# Substitutions in a minibinder for the FAD-binding domain of cytochrome b5 reductase

Target sequence: QEYRKFQLKEKFIVNHNTRIFRFALPNEDDILGLPIGQHISLRAVVGGKEVYRPYTPISSDEERGYFDLLIKVYEKGAMSGYVDNMFIGDSIEVKGPKGKFNYQ

Starting binder sequence: SEAFARIMEKRLRLQAEIIRKAQERYTREQAWETAIKTTLLQQEMAADLEELEQKPRKSRRERENIAEYRRLIVIFEGYKEALLRLKKAMQ

Structure prediction before any mutation:
Amino acid sequence: QEYRKFQLKEKFIVNHNTRIFRFALPNEDDILGLPIGQHISLRAVVGGKEVYRPYTPISSDEERGYFDLLIKVYEKGAMSGYVDNMFIGDSIEVKGPKGKFNYQ
Amino acid sequence: SEAFARIMEKRLRLQAEIIRKAQERYTREQAWETAIKTTLLQQEMAADLEELEQKPRKSRRERENIAEYRRLIVIFEGYKEALLRLKKAMQ
């Protein structure tokens, strides 16, 4: 299982409880390389416990240098709250399908 | 189970909405809103799928649900891509 860190680059407001979080890839011309029908998983420590959540990016591999996650923030949602409290430049651990990413 | 049944009810409603609105003319805002709903439902399916896949012993019903989630996630990815292209084309 391989987790990699990605920096939060931008936050976009969708509505009162839903955001788009843009994470930078290592190089400006990279693509995430997520196979169709697959998802990524976030890992964070919240309240001293590891939390894992799958997300399907709303961006596609036509977009280079970043990927976007649409996240609905729940009052009791550990991961959604964690990500919503990140500042620009903070990093989060992400695992691709089956623990790998296929950068190009 | 109850999670699968709830998710399938949401899926049927959203799928019907997508089909009905494909025969109407989507506005840019309608396409965006539907793409958001589609992405959120995919995430619900992925979360339940991941929970099911990690169980060490699975019933026949659970194996069938896993297969259905995998199929629907791909189908809904197609809907999402089409909706996002429509939004982009309309500026």

The target is the FAD-binding FR-type domain of NADH-cytochrome b5 reductase 1 from Dictyostelium discoideum, and the binder is a helical protein of 91 residues. Every structure here is a prediction, and every statement about binding is inferred from those predictions, with nothing measured.

The site combines strands, which carry target I20, P54, Y55, L70 and K72, with loops that include target L34 to H39 and T56 to E62. In the starting binder, helix 2 lays W32, I36, T39 and L40 against the hydrophobic patch of target I20, I58 and L70, and binder Q43 forms a hydrogen bond with the backbone of target L70. Helix 3 faces the loops. Each candidate is made from the best design so far, called the current lead, and is compared with it.

1. The first candidate carries A46L in helix 2, where the alanine rests against target H39 and P54. Predicted affinity rises, and the candidate becomes the current lead. Leucine meets the same residues and probably covers their rings more fully than a methyl group can. Elsewhere, binder K80 gains a hydrogen bond to target T56, while binder A47 loses its packing with target P54 and binder E50 its hydrogen bond to target S41.

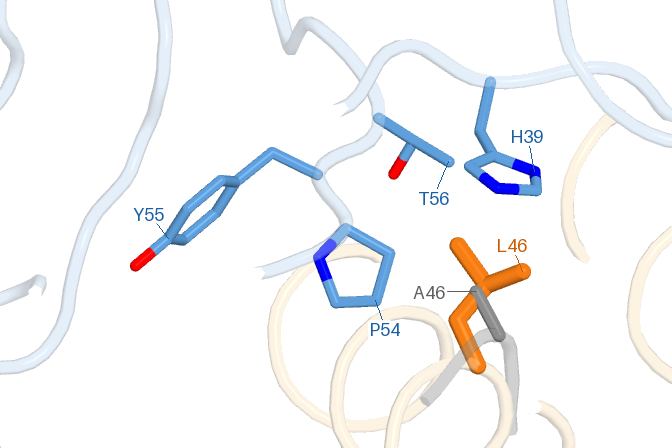
A46L is shown near target H39, P54, Y55 and T56, with the old side chain in gray, the new one in orange and target residues in blue. In every panel, a dashed line is a polar contact in that particular model; some don't hold up in repeat predictions, and the text doesn't count them.

2. L46N puts a short amide in place of the leucine lying against target H39 and P54. Predicted binding is weaker, so leucine stays. Asparagine touches both residues and adds a hydrogen bond to target H39, but the bond from binder K80 to target T56 disappears. The new polar contact probably does not repay the cost of removing an amide from water.

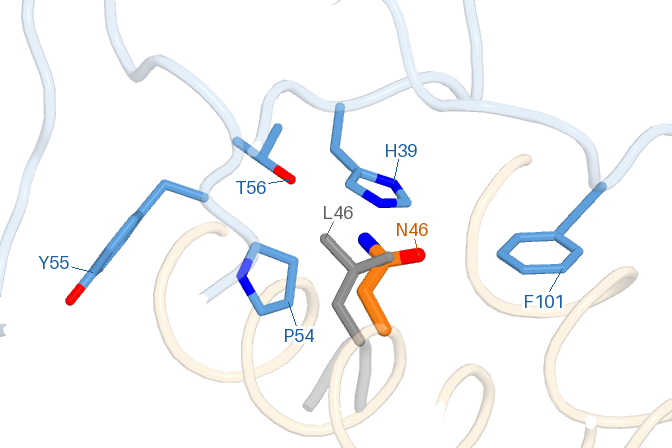
L46N is shown with target H39, P54, T56 and F101.

3. Q43F and L46F are made together in helix 2. Binder Q43 touches target Y55 and hydrogen bonds to the backbone of target T56 and L70, while binder L46 covers target H39 and P54. The result is a large predicted loss, and neither substitution is kept. The binder cannot be placed reliably, so its new contacts are unknown. Phenylalanine cannot make the hydrogen bonds of glutamine, a plausible cause, although the two effects cannot be separated.

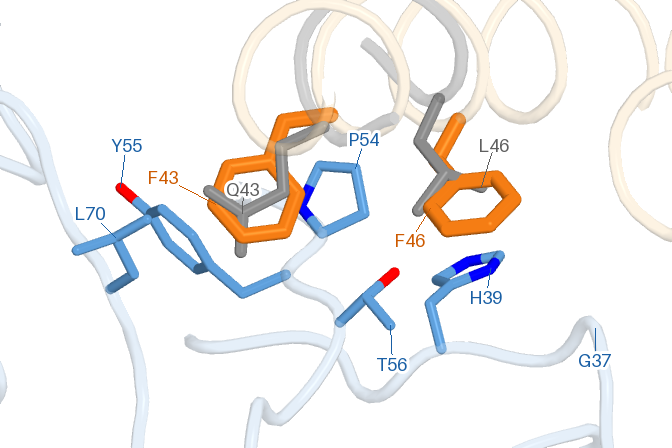
Q43F and L46F are shown with target H39, P54, Y55, T56 and L70.

4. L46Q exchanges the leucine over target H39 and P54 for a longer amide. Predicted affinity falls, and the current lead stands. Glutamine keeps both contacts, and some packing appears elsewhere, but target T56 loses its contacts with binder Q42 and K80. As with asparagine, a polar tip seems to suit this spot less well than a hydrocarbon.

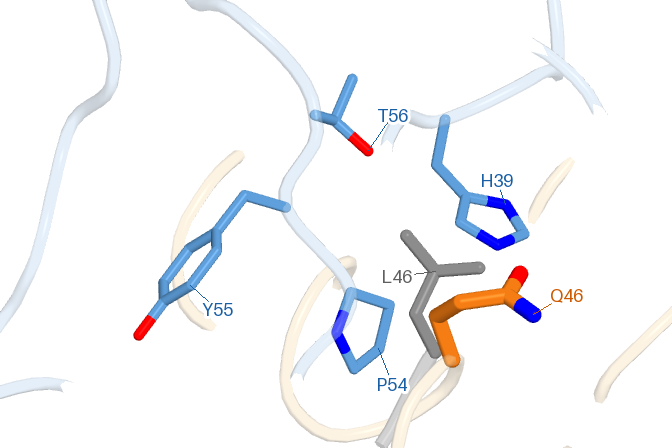
L46Q appears beside target H39, P54, Y55 and T56.

5. A47Q lengthens a helix 2 residue that only grazes target R53 and P54. Predicted binding is essentially unchanged, and alanine is retained. Glutamine lies against target R53 and hydrogen bonds to it, but that bond may be worth no more than the bonds to water it replaces.

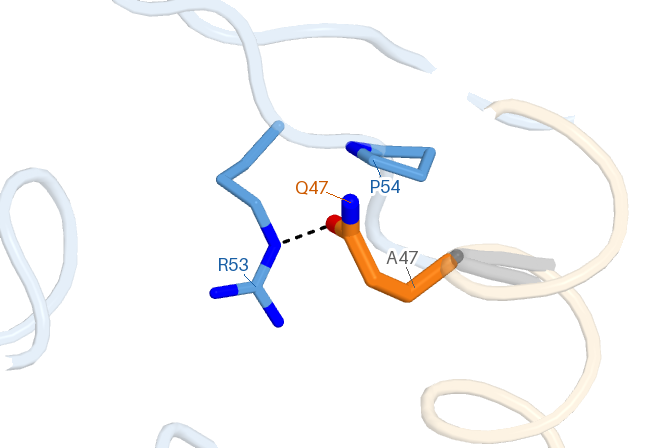
A47Q is shown with target R53 and P54.

6. In helix 3, E77D shortens an acidic side chain that leans on target I36. This brings a predicted gain and is carried forward. Aspartate forms a hydrogen bond with the backbone of target G37. Since the charge is the same, the benefit probably comes from geometry, with the shorter chain placing its carboxylate where the loop can bond to it.

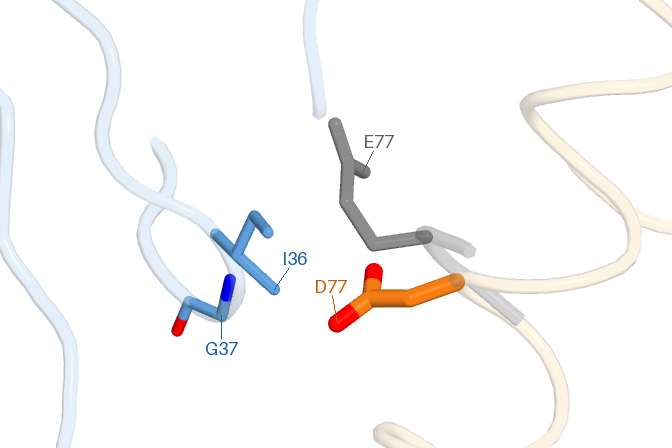
E77D is shown next to target I36 and G37.

7. E81R reverses the charge of a helix 3 residue that has no persistent contact with the target. Predicted binding is stronger, making this candidate the current lead. Arginine hydrogen bonds to the backbone of target L34 and P35 and lies along target I36. Binder D77 also settles against target G37, though binder Q42 loses a hydrogen bond to target T56. The likely advantage is that arginine can donate hydrogen bonds to backbone carbonyls, which glutamate cannot.

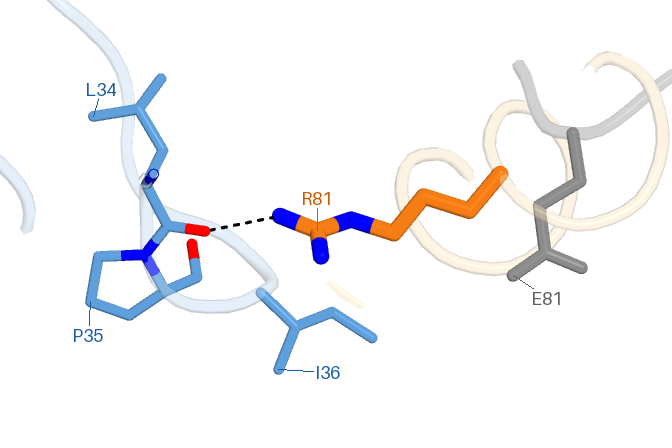
E81R appears with target L34, P35 and I36.

8. L46R places arginine where the binder's leucine covers target H39 and P54. Predicted affinity falls sharply, and the substitution is dropped. Arginine keeps those contacts and hydrogen bonds to target H39 and the backbone of target G37, yet binder K80 again loses its bond to target T56. Partly burying a charge here probably costs much more than the added bonds return.

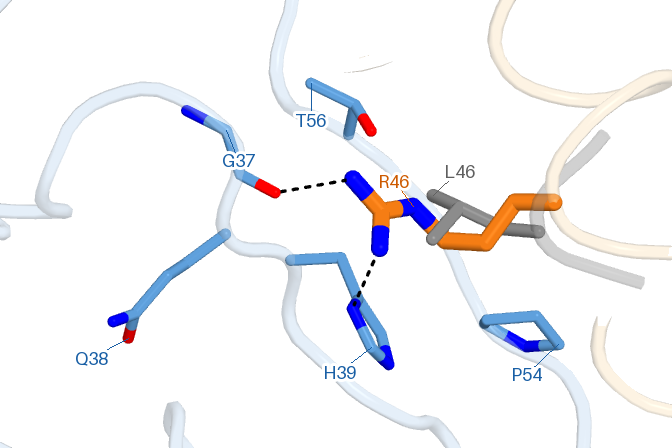
L46R is shown among target G37, Q38, H39, P54 and T56.

9. K80Y replaces the helix 3 lysine that hydrogen bonds to target T56 and the backbone of target P57. Predicted binding is far weaker, so lysine remains. Tyrosine still bonds to target P57 but only rests against target T56. The whole binder shifts, making some new contacts while binder W32 leaves target I20 and I58 and binder T39 leaves target I58. The rigid ring apparently cannot fit without displacing helix 2.

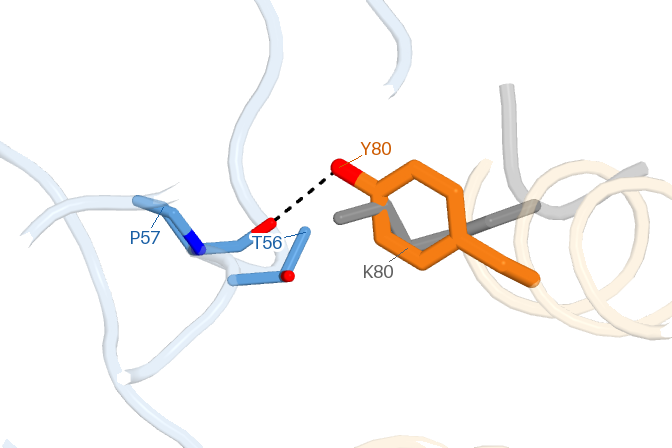
K80Y is shown with target T56 and P57.

10. D77E restores glutamate where the binder's aspartate touches target I36 and G37 and bonds to the backbone of the glycine. A predicted loss follows, and aspartate is kept. Glutamate retains only the contact with target I36. This agrees with candidate 6 and suggests that side-chain length still matters with binder R81 in place.

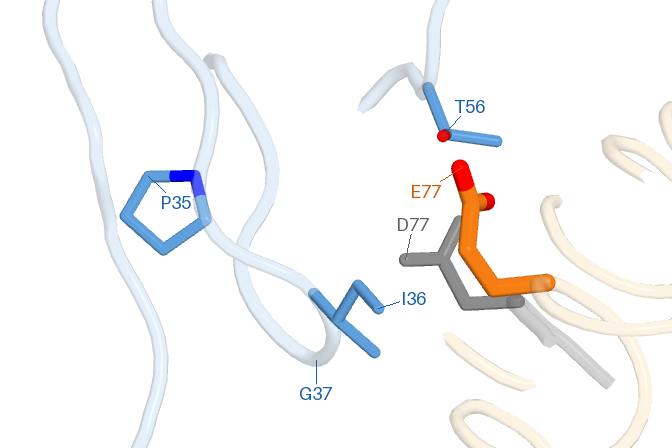
D77E appears beside target P35, I36, G37 and T56.

11. L46Y substitutes an aromatic ring for the leucine against target H39 and P54. Predicted affinity holds about level, and leucine stays. Tyrosine covers both residues, reaches target T56 and hydrogen bonds to the backbone of target G37 and Q38. The position evidently has room for a ring, whose nonpolar face may do the work of leucine in a way that the amides and arginine do not.

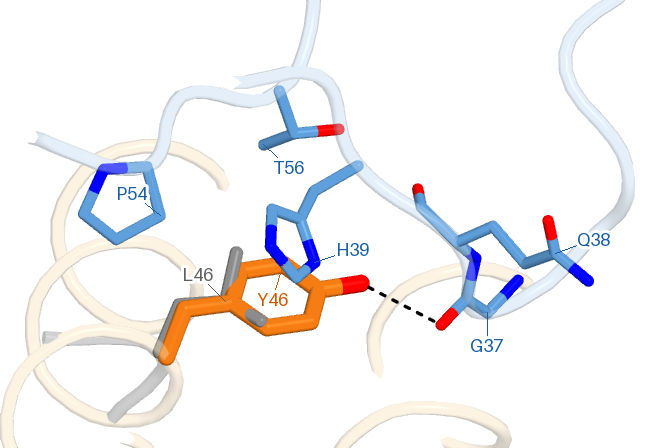
L46Y is shown among target G37, Q38, H39, P54 and T56.

12. D77Q puts a longer, neutral side chain in place of the aspartate that touches target I36 and bonds to the backbone of target G37. Predicted binding is weaker, leaving the current lead in place. Glutamine, like glutamate, contacts only target I36. Because the acid and the amide both lose the backbone bond, their extra length is the likely cause.

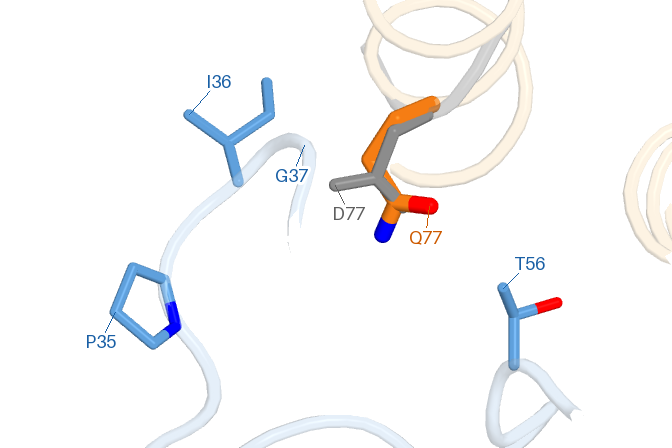
D77Q is shown with target P35, I36, G37 and T56.

13. V74A trims a helix 3 residue that merely brushes target I36, G37 and F101. Predicted affinity falls, and valine is retained. Alanine still grazes target I36 and G37 but no longer reaches target F101, and binder Q42 gains a hydrogen bond to target T56. These small contact changes do not clearly explain the loss.

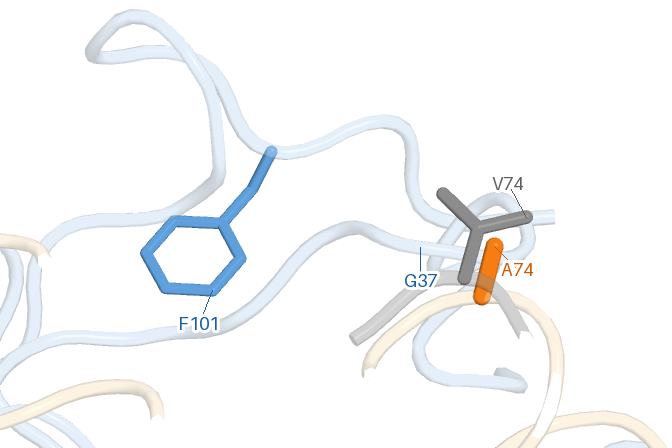
V74A appears with target G37 and F101.

14. E50D shortens a helix 2 glutamate that, in the current lead, makes only glancing contact with target P54 and K98. There is no appreciable change in predicted binding, and glutamate stays. Aspartate has no lasting contact with the target, which suggests that this position contributes little.

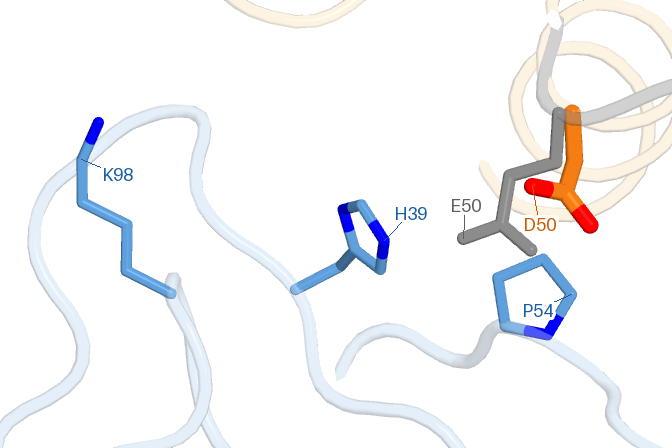
E50D is shown with target H39, P54 and K98.

15. Q42I replaces a helix 2 glutamine that lies against target T56. Predicted affinity rises, and isoleucine joins the current lead. The partner is still target T56, so the difference is probably in the quality of the contact: a branched hydrocarbon can meet the threonine methyl group without burying an amide.

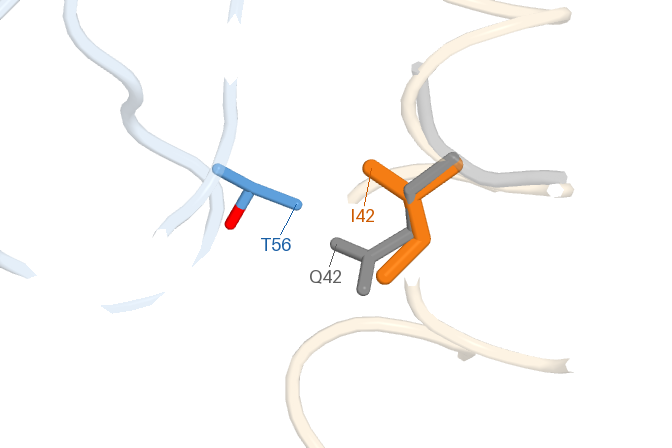
Q42I is shown beside target T56.

16. This candidate combines R25G, in a binder loop with no regular target contact, and I36V, in helix 2 against target I58 and L70. The pair gives a predicted gain, and both are carried forward. Valine keeps the same partners, glycine stays clear of the target, and binder I73 gains contact with target G37. A subtle change in how the helices sit is possible, but neither substitution can be credited alone.

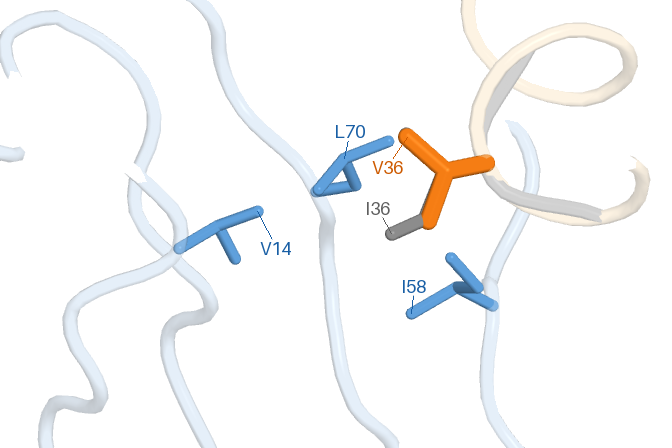
I36V in the binder is shown with target V14, I58 and L70.

17. V36Y and D77K change both interface helices. Binder V36 touches target I58 and L70, while binder D77 touches target I36 and G37 and bonds to the backbone of the latter. Predicted binding is weaker, and both substitutions are set aside. Tyrosine additionally reaches target V14 and I20, and lysine bonds to target H39 and the backbone of target G37. Other contacts form too, but binder W32 loses target I20 and I58, and binder I73 loses target G37. Tyrosine may crowd out the tryptophan, or the charge reversal may be unfavorable; the pair does not distinguish these explanations.

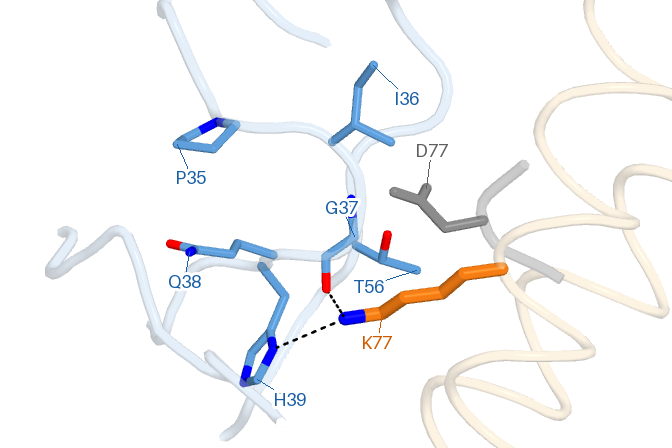
D77K is shown with target P35 through H39 and T56.

18. R85H replaces a helix 3 arginine that forms a salt bridge with target D61. Predicted affinity is about the same, and arginine is kept. Histidine only skims target E62, and binder R81 also loses a salt bridge to target D61. Such charge pairs probably add little here, perhaps because water screens them.

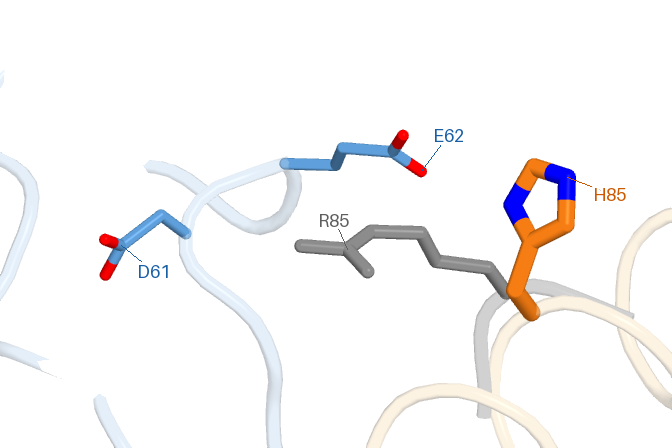
R85H appears with target D61 and E62.

19. K88N changes a lysine near the end of helix 3 that forms a salt bridge with target E62. Predicted binding hardly moves, and lysine stays. Asparagine gives up the bridge and makes only faint contact with target S60, again suggesting that charge pairing at this edge is dispensable.

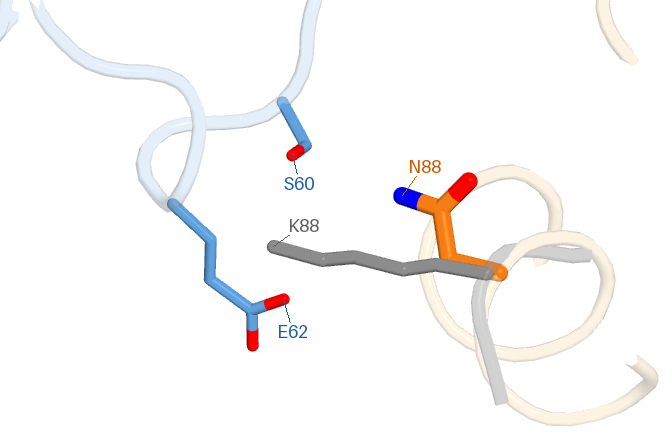
K88N is shown with target S60 and E62.

The best design of the series is candidate 16, which differs from the start by R25G, I36V, Q42I, A46L, E77D and E81R. Its predicted binding is far stronger than that of the starting binder, and its interface is modelled with confidence.

Final binder sequence: SEAFARIMEKRLRLQAEIIRKAQEGYTREQAWETAVKTTLLIQEMLADLEELEQKPRKSRRERENIAEYRRLIVIFDGYKRALLRLKKAMQ

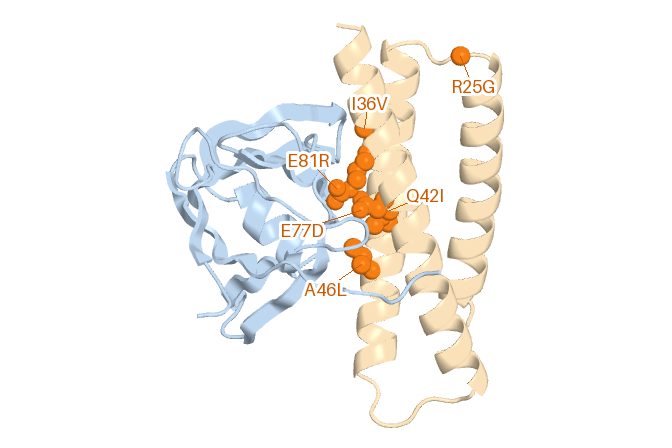
The final complex is shown with the target in pale blue, the binder in pale orange and the side chains that differ from the start as orange spheres.

Along helix 2, the predictions favor a largely nonpolar face. Binder W32, V36, T39 and L40 cover the patch of target I20, I58 and L70, and binder I42 meets target T56. At binder position 46, leucine suits target H39 and P54, and tyrosine does about as well. Within this face, binder Q43 hydrogen bonds to the target backbone and seems worth preserving, though it is never varied alone.

Along helix 3, the predictions favor polar side chains that fit the backbone of the target loops: a short aspartate at binder position 77 for target G37, a slender lysine at 80 for target T56 and P57, and a long arginine at 81 for target L34 and P35. Valine is preferred to alanine at binder position 74, while positions 47, 50, 85 and 88 are indifferent to the substitutions tried.

The predictions disfavor an amide or arginine at binder position 46, glutamate or glutamine at 77, tyrosine at 80, and phenylalanine at 43 and 46 together. Added hydrogen bonds are an unreliable guide by themselves, since candidates that gain contacts still show a predicted loss when binder W32 leaves its hydrophobic patch or binder K80 loses its bond to target T56.